Nanobody designs against a CARD domain-containing protein

The target was a CARD domain-containing protein from Clupeocephala.

Target sequence: MAFLSCLLLSHRCDCCVINMVQMEEAKVSCLSLLTYHRELLVSRLRSIQCILDNLLAGGFLCEEDVEIVQRTVTKTDQVRKILELVQCKGEEACEYFIFIIYNVHDAYIDLQPWLKEINYQPSKEVTVMKVVNTDPSKYTFYC

Starting nanobody, numbered sequentially along the chain: EVQLVESGGGVVQPGGSLRLSCVASRITIKDSLMAWYRQTPGNQRDWLATIGRRGGTRYADSVKGRFTVSRDNAKNTVYLQMNSLRPEDTALYYCRDLFDNYWGQGTLVTVSS

Computed backbone of the complex, before any changes:
Amino acid sequence: MAFLSCLLLSHRCDCCVINMVQMEEAKVSCLSLLTYHRELLVSRLRSIQCILDNLLAGGFLCEEDVEIVQRTVTKTDQVRKILELVQCKGEEACEYFIFIIYNVHDAYIDLQPWLKEINYQPSKEVTVMKVVNTDPSKYTFYC
Amino acid sequence: EVQLVESGGGVVQPGGSLRLSCVASRITIKDSLMAWYRQTPGNQRDWLATIGRRGGTRYADSVKGRFTVSRDNAKNTVYLQMNSLRPEDTALYYCRDLFDNYWGQGTLVTVSS
Repeated sequence: MAFLSCLLLSHRCDCCVINMVQMEEAKVSCLSLLTYHRELLVSRLRSIQCILDNLLAGGFLCEEDVEIVQRTVTKTDQVRKILELVQCKGEEACEYFIFIIYNVHDAYIDLQPWLKEINYQPSKEVTVMKVVNTDPSKYTFYC
Repeated sequence: EVQLVESGGGVVQPGGSLRLSCVASRITIKDSLMAWYRQTPGNQRDWLATIGRRGGTRYADSVKGRFTVSRDNAKNTVYLQMNSLRPEDTALYYCRDLFDNYWGQGTLVTVSS
């Protein structure tokens, strides 16, 4: 299913052909996590606007991708379309999708237990310089 | 203290070229997604280009074919090569580490006759 959706979307954005090599005990990719937990994500993703704004701002979606999602009638189908687009864009897009959910805690409160279940760890830890909290645009996601 | 410091901005004529640099300190960029943005007065920051951990690149349509993003992990630096510059490219240019959500101070590019 992901291959067919990726091929159908390739006219607007680049898509890659996946060569599958099964490895024992291979680390689980973010693409695989979104595939395996698709229906959980469909049921629990409450805000699609926040996800779309941040995927667009990060350069993982183009404006045409956002229009495709916005034309989709039901929220449930919008989430499915977002997942298809993100998976088509590749592993790094899937990583950023999960990273948004992790960082925009309040908007995705229903998915925080899932992040614990999959033992999600951000790819880096950084010491953030203290800045005045009255300017959240420097350290916040678009929402 | 994490710092991203952009440099290489300046004044250039239409059709000219500039190369911007973004040097990171207190973080290692090799494991991160790095991106360039620009901002004109009164507007939000526009995404321009992203470079992945393994060198994969993506570009906004407005700059595709004219701008090239690259990285040098040994120097902890990301570059934006800007060619065929136009007056509408005049803006403050920022780099961003997408995974730490930190921005630099920006470097000004002015394209004018």

All structures and outcomes here were computational predictions, and none was measured.

The first design changed the nanobody's Leu33 to Met and Arg58 to Tyr, and was expected to be a stronger binder than the start. In CDR1, Met33 kept leucine's contacts with target Phe60 and Glu92 and also reached Glu95 and Tyr96. In CDR2, Arg58 had rested against target Phe60; Tyr58 did too, while adding packing against Glu92 and hydrogen bonds to Glu92 and the Lys89 backbone. A flexible methionine and an aromatic ring plausibly suited this partly greasy, partly acidic patch, though the pose shifted and neither substitution was tested alone. Both were carried forward.

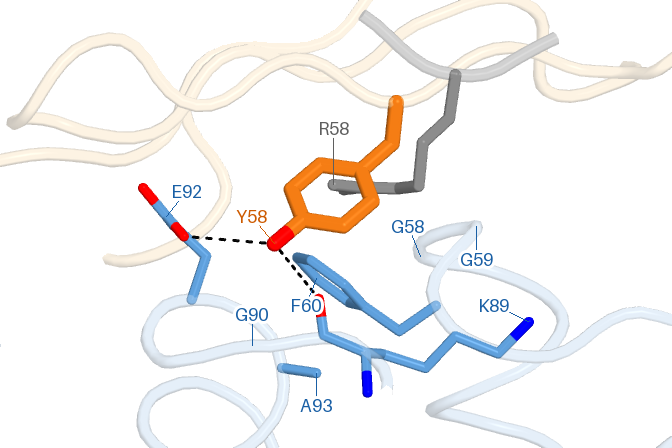
Arg58 to Tyr near target Phe60, Lys89 and Glu92, with the old side chain gray, the new one orange and target residues blue. Only one of the repeated predictions is pictured each time, with dashes for its possible hydrogen bonds; the discussion ignores those that don't recur across predictions.

With Gly56 to His and Phe99 to Asn, the nanobody was expected to bind far more weakly than the best design so far. Gly56 in CDR2 had made a backbone hydrogen bond to target Glu92, and Phe99 in CDR3 had lain against Glu95 and the target's own Phe99. The variant could not be placed reliably. Crowding at the glycine or loss of the ring could have been responsible.

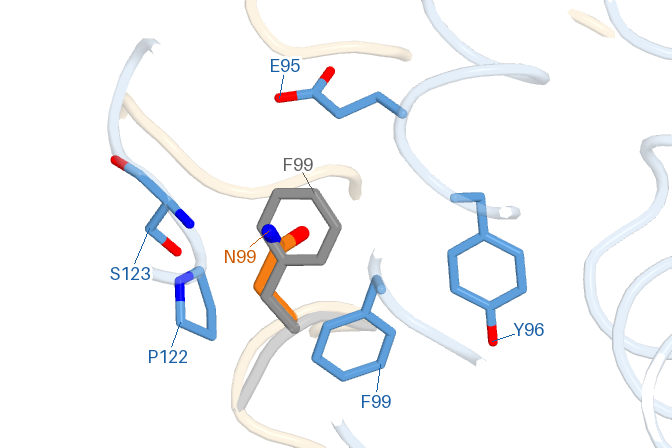
Phe99 to Asn, laid onto the earlier pose, near target Glu95, Tyr96 and Phe99.

Tyr58 to Val gave what was expected to be a weaker binder. Valine only grazed target Gly59, giving up tyrosine's packing and hydrogen bonds around Phe60, Lys89 and Glu92. It was probably too short to span that surface, and new CDR3 contacts in the shifted pose did not compensate.

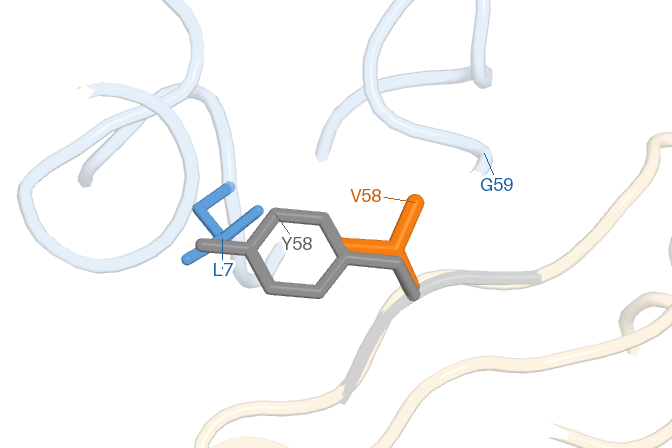
Tyr58 to Val near target Leu7 and Gly59, with the old binder laid onto the new pose.

Changing Thr28 to Leu in CDR1 was expected to strengthen binding. Threonine had no lasting contact in the best design so far, whereas leucine met target Thr127. The pose shifted, bringing the nanobody's Phe99 against target Tyr96, Tyr102 against Lys138, and Asn101 into a hydrogen bond with the Thr140 backbone. Those same CDR3 contacts had appeared in the Val58 design, so they did not fully explain the gain. Leu28 was kept.

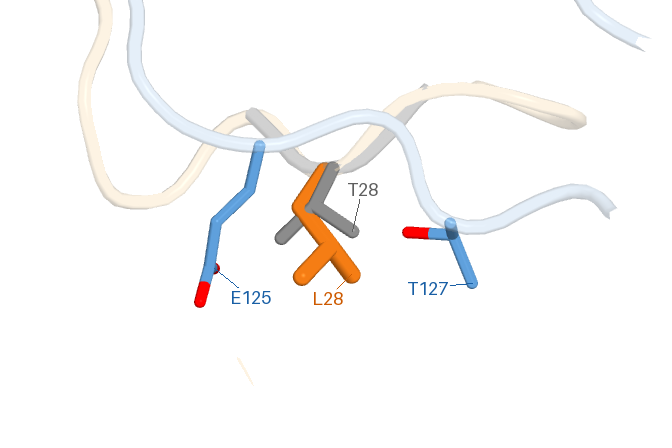
Thr28 to Leu near target Glu125 and Thr127, with the old binder laid onto the new pose.

A design pairing Lys30 to Ser with Arg54 to Tyr was expected to be a weaker binder. Lys30 in CDR1 had formed a salt bridge with target Glu125, and Arg54 in CDR2 with Glu91 and Glu95. Ser30 found no regular partner, while Tyr54 lay against Glu91 and Glu92 and bonded to Glu92 through its backbone. Removing positive charge opposite these glutamates likely hurt, though the cost could not be split between the substitutions.

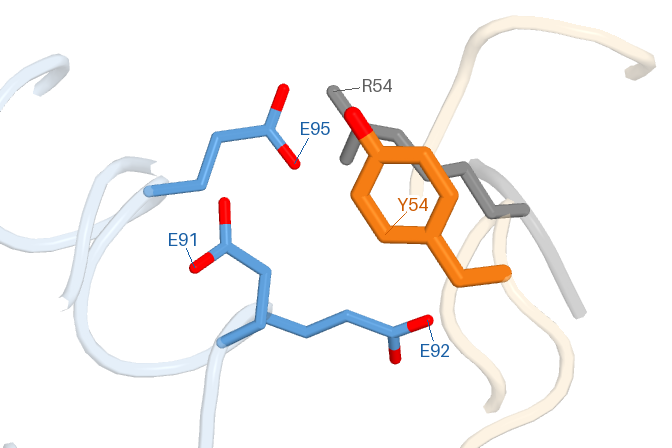
Arg54 to Tyr beside target Glu91, Glu92 and Glu95.

After Tyr58 to Asn, much weaker binding was expected. Asparagine merely brushed target Gly59 and Phe60, and the shifted pose also lost hydrogen bonds from the nanobody's Trp47 and Gly56. An amide can hydrogen bond, but it apparently lacked tyrosine's reach and broad face.

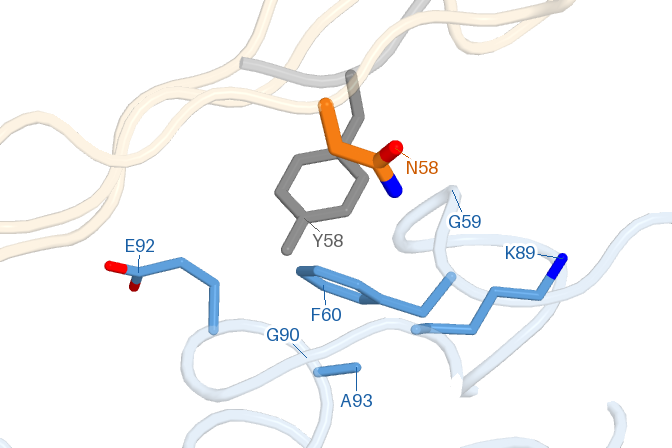
Tyr58 to Asn near target Gly59, Phe60, Lys89 and Glu92.

Leu28 to Asn left the expected binding strength about the same. Asparagine gave up the contact with target Thr127, and the pose moved, with some contacts lost elsewhere and the nanobody's Asp31 meeting Ser123. The Thr127 contact therefore seemed dispensable, and Leu28 stayed in the best design so far.

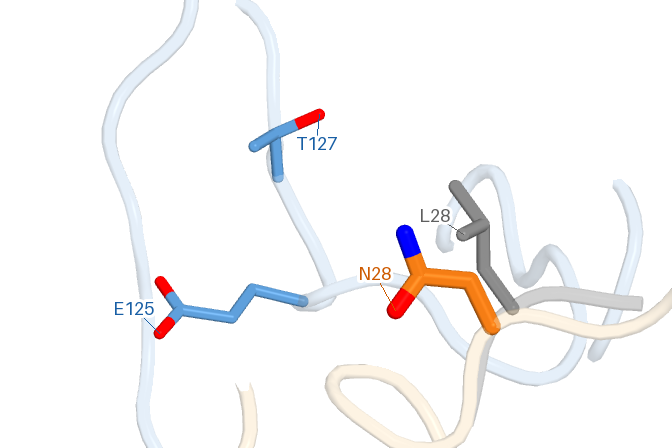
Leu28 to Asn near target Glu125 and Thr127.

Substituting Arg53 to Tyr in CDR2 produced a design expected to be a far weaker binder. Arginine had paired with target Glu95, and with tyrosine there the prediction settled on no dependable pose. A neutral ring cannot form that salt bridge, which suggested that the charge helped anchor the loop.

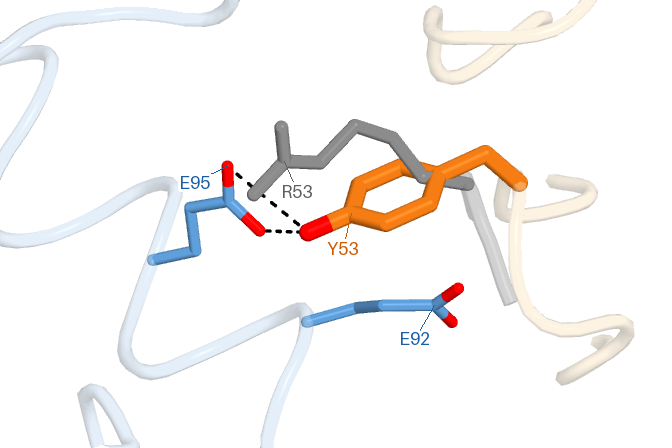
Arg53 to Tyr beside target Glu92 and Glu95.

Tyr58 to Asp was expected to weaken binding greatly. No trustworthy placement emerged to replace tyrosine's contacts with target Phe60, Lys89 and Glu92. Like valine and asparagine, aspartate was probably too small, and its negative charge may also have been unwelcome near Glu92.

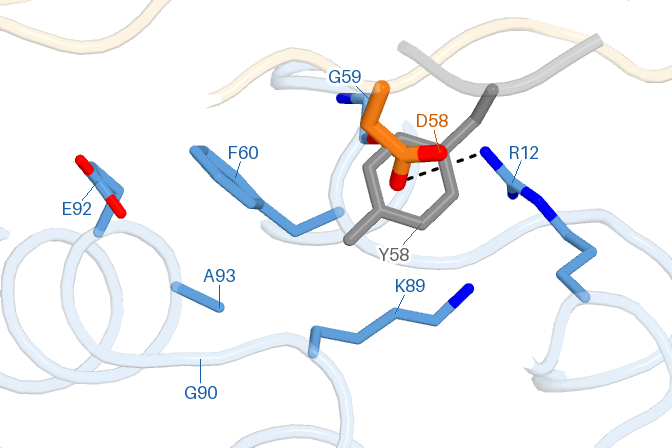
Tyr58 to Asp near target Phe60, Lys89 and Glu92.

With Leu28 to Phe, the nanobody was expected to bind about as well as before. The ring made no persistent contact where leucine had touched target Thr127. Since both a polar and an aromatic replacement were tolerated, this position appeared peripheral, and leucine's earlier advantage over threonine remained unexplained. Leucine was retained.

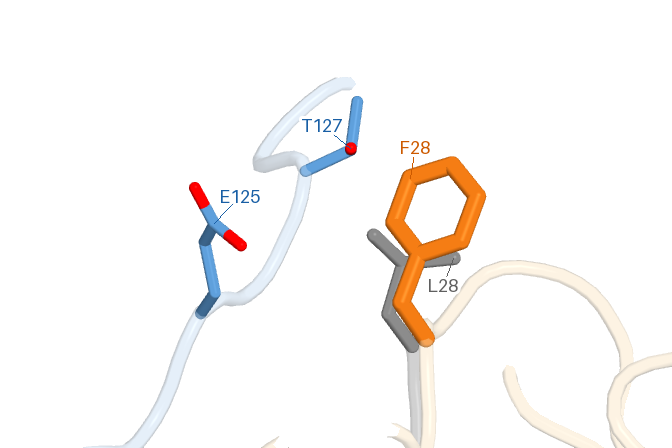
Leu28 to Phe near target Glu125 and Thr127.

The design with Met33 to Ser was expected to be a much weaker binder. Methionine had lain across target Phe60, Glu92, Glu95 and Tyr96, and the serine variant had no reliable pose. A small polar side chain presumably left a gap in the middle of the interface.

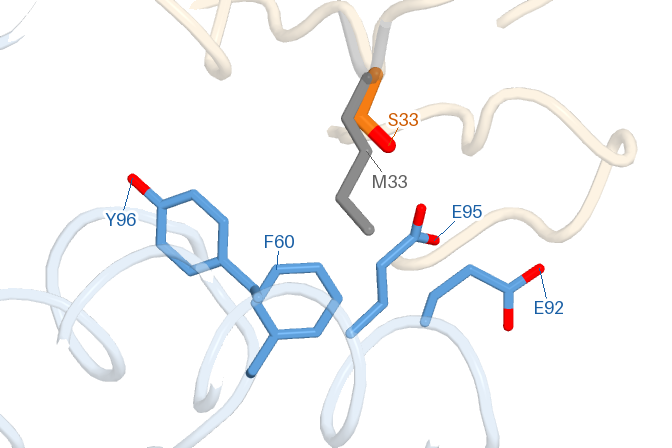
Met33 to Ser, laid onto the earlier pose, near target Phe60, Glu92, Glu95 and Tyr96.

For Phe99 to Arg, expected binding fell sharply. The nanobody's phenylalanine had nestled against target Glu95, Tyr96 and Phe99, whereas the arginine design could not be positioned with confidence. Although Glu95 offered an opposite charge, the neighboring aromatic rings seemed to call for a hydrophobic partner, a reading also consistent with the Asn99 design.

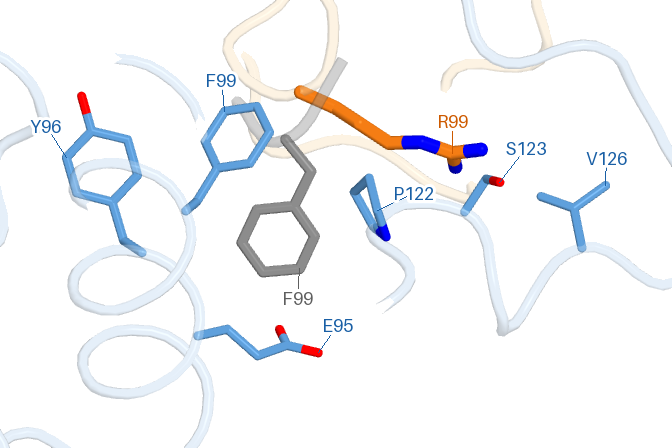
Phe99 to Arg near target Glu95, Tyr96, Phe99 and Val126.

Combining Gly56 to Ala with Leu98 to Ile gave an expected binder far weaker than the best design so far. Gly56 had bonded through its backbone to target Glu92, and Leu98 in CDR3 had pressed against Tyr96; the variant's placement was uncertain. The loop may have needed glycine's flexibility, or isoleucine's branching near the backbone may have fitted poorly. Neither substitution was tried separately.

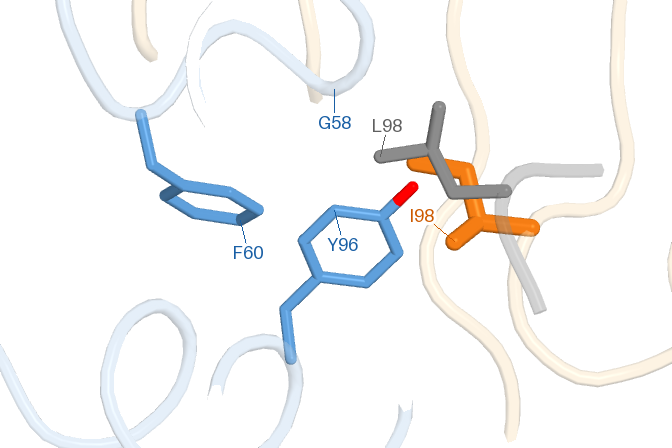
Leu98 to Ile near target Gly58, Phe60 and Tyr96.

Arg26 to Tyr together with Thr50 to Ser was expected to make a much weaker binder. In CDR1, Arg26 had leaned on target Val131, while Tyr26 scarcely reached Thr127. In CDR2, Ser50 preserved threonine's hydrogen bond to the target's Gly58 backbone. The nanobody's Tyr102 also left Lys138, but these modest changes did not account for so large a drop or show which substitution caused it.

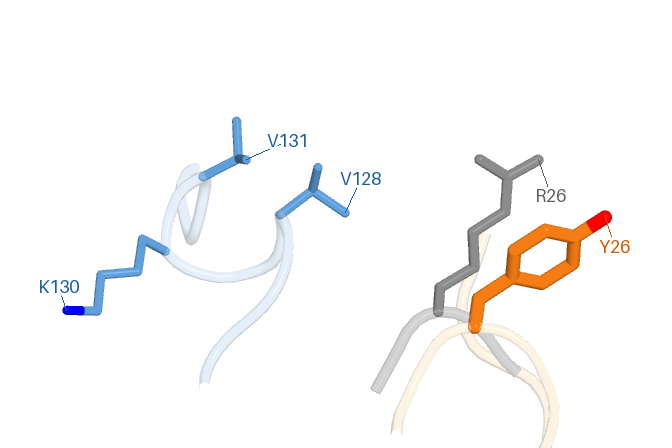
Arg26 to Tyr near target Val128, Lys130 and Val131.

Weaker binding was expected from Met33 to Tyr. Tyrosine still met target Phe60, Glu95 and Tyr96 and added a hydrogen bond to Glu95, but it no longer touched Glu92. As the pose shifted, the nanobody's Phe99 came away from Glu95 and Tyr96. The rigid ring may have displaced this neighbor, so the site seemed to need more bulk than serine but less than tyrosine.

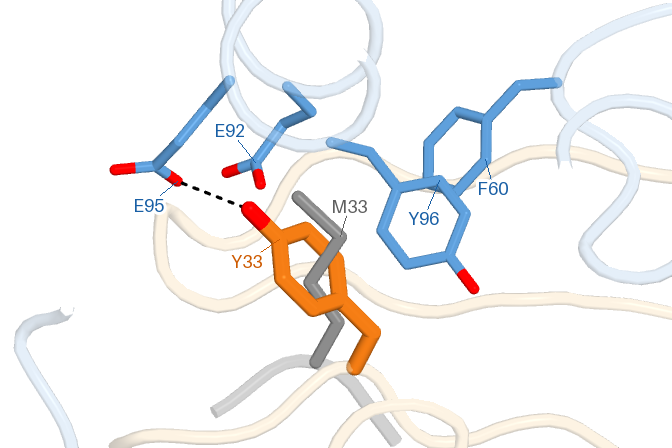
Met33 to Tyr among target Phe60, Glu92, Glu95 and Tyr96.

A design with Arg26 to His and Arg53 to Tyr was expected to bind far more weakly. The arginines had touched target Val131 and paired with Glu95, respectively, and no credible pose was found without them. Tyr53 alone had already caused a large drop, so this revealed little about His26.

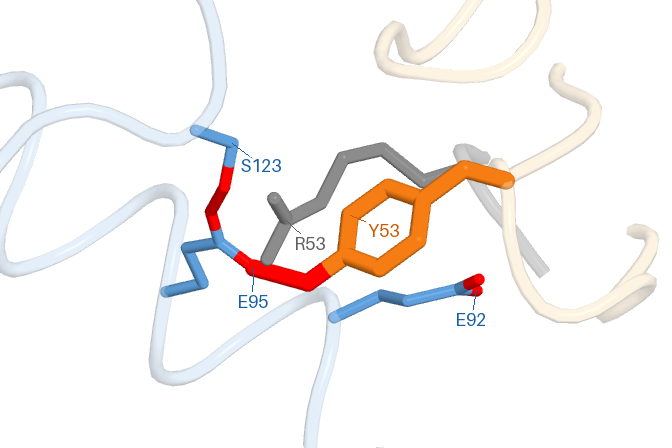
Arg53 to Tyr near target Glu92, Glu95 and Ser123.

Tyr102 to Asp in CDR3 yielded what was expected to be a stronger binder. Tyrosine had rested on target Lys138, and aspartate made no stable contact, even with that lysine. In the shifted pose, the nanobody's Arg53 and Arg54 gained backbone hydrogen bonds to Glu92 and Arg53 met Ser123, while Trp47, Phe99 and Asn101 gave up some contacts. The benefit may have been indirect, with the smaller side chain letting CDR2 settle against the target. Asp102 was kept.

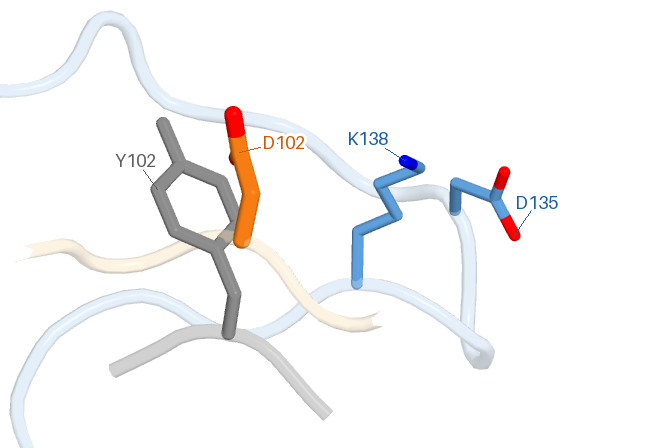
Tyr102 to Asp near target Asp135 and Lys138.

That design was the best overall, carrying Thr28 to Leu, Leu33 to Met, Arg58 to Tyr and Tyr102 to Asp. It had a confidently predicted interface and was expected to be a far stronger binder than the start.

Final sequence: EVQLVESGGGVVQPGGSLRLSCVASRILIKDSMMAWYRQTPGNQRDWLATIGRRGGTYYADSVKGRFTVSRDNAKNTVYLQMNSLRPEDTALYYCRDLFDNDWGQGTLVTVSS

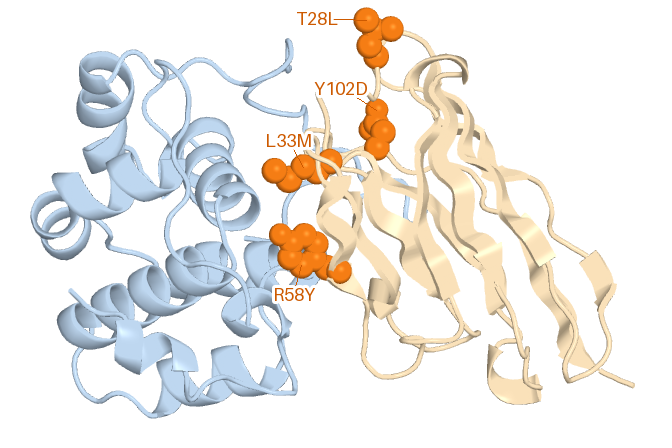
The final complex, with the target pale blue, the nanobody pale orange and side chains that differ from the start as orange spheres.

Overall, the predictions favored hydrophobic packing around target Phe60, Tyr96 and Phe99, supplied by the nanobody's flexible Met33, its Leu98 and its aromatic Phe99. They favored a large ring at nanobody position 58, although Tyr58 retained only its Phe60 contact in the final pose. Positive side chains at 53 and probably 54 suited the acidic stretch of target Glu91, Glu92 and Glu95. Around this core, the nanobody's Tyr37 and Thr50 bonded to the backbone of target Ala57 and Gly58, and Asp97 paired with Lys124. Position 28 accepted leucine, asparagine or phenylalanine, and 102 did better with aspartate than tyrosine. The predictions argued against small side chains at 33 or 58, tyrosine at 33 or 53, and arginine at 99, with more tentative warnings about changing Arg26, Lys30, Thr50, Gly56 or Leu98, which were altered only in pairs.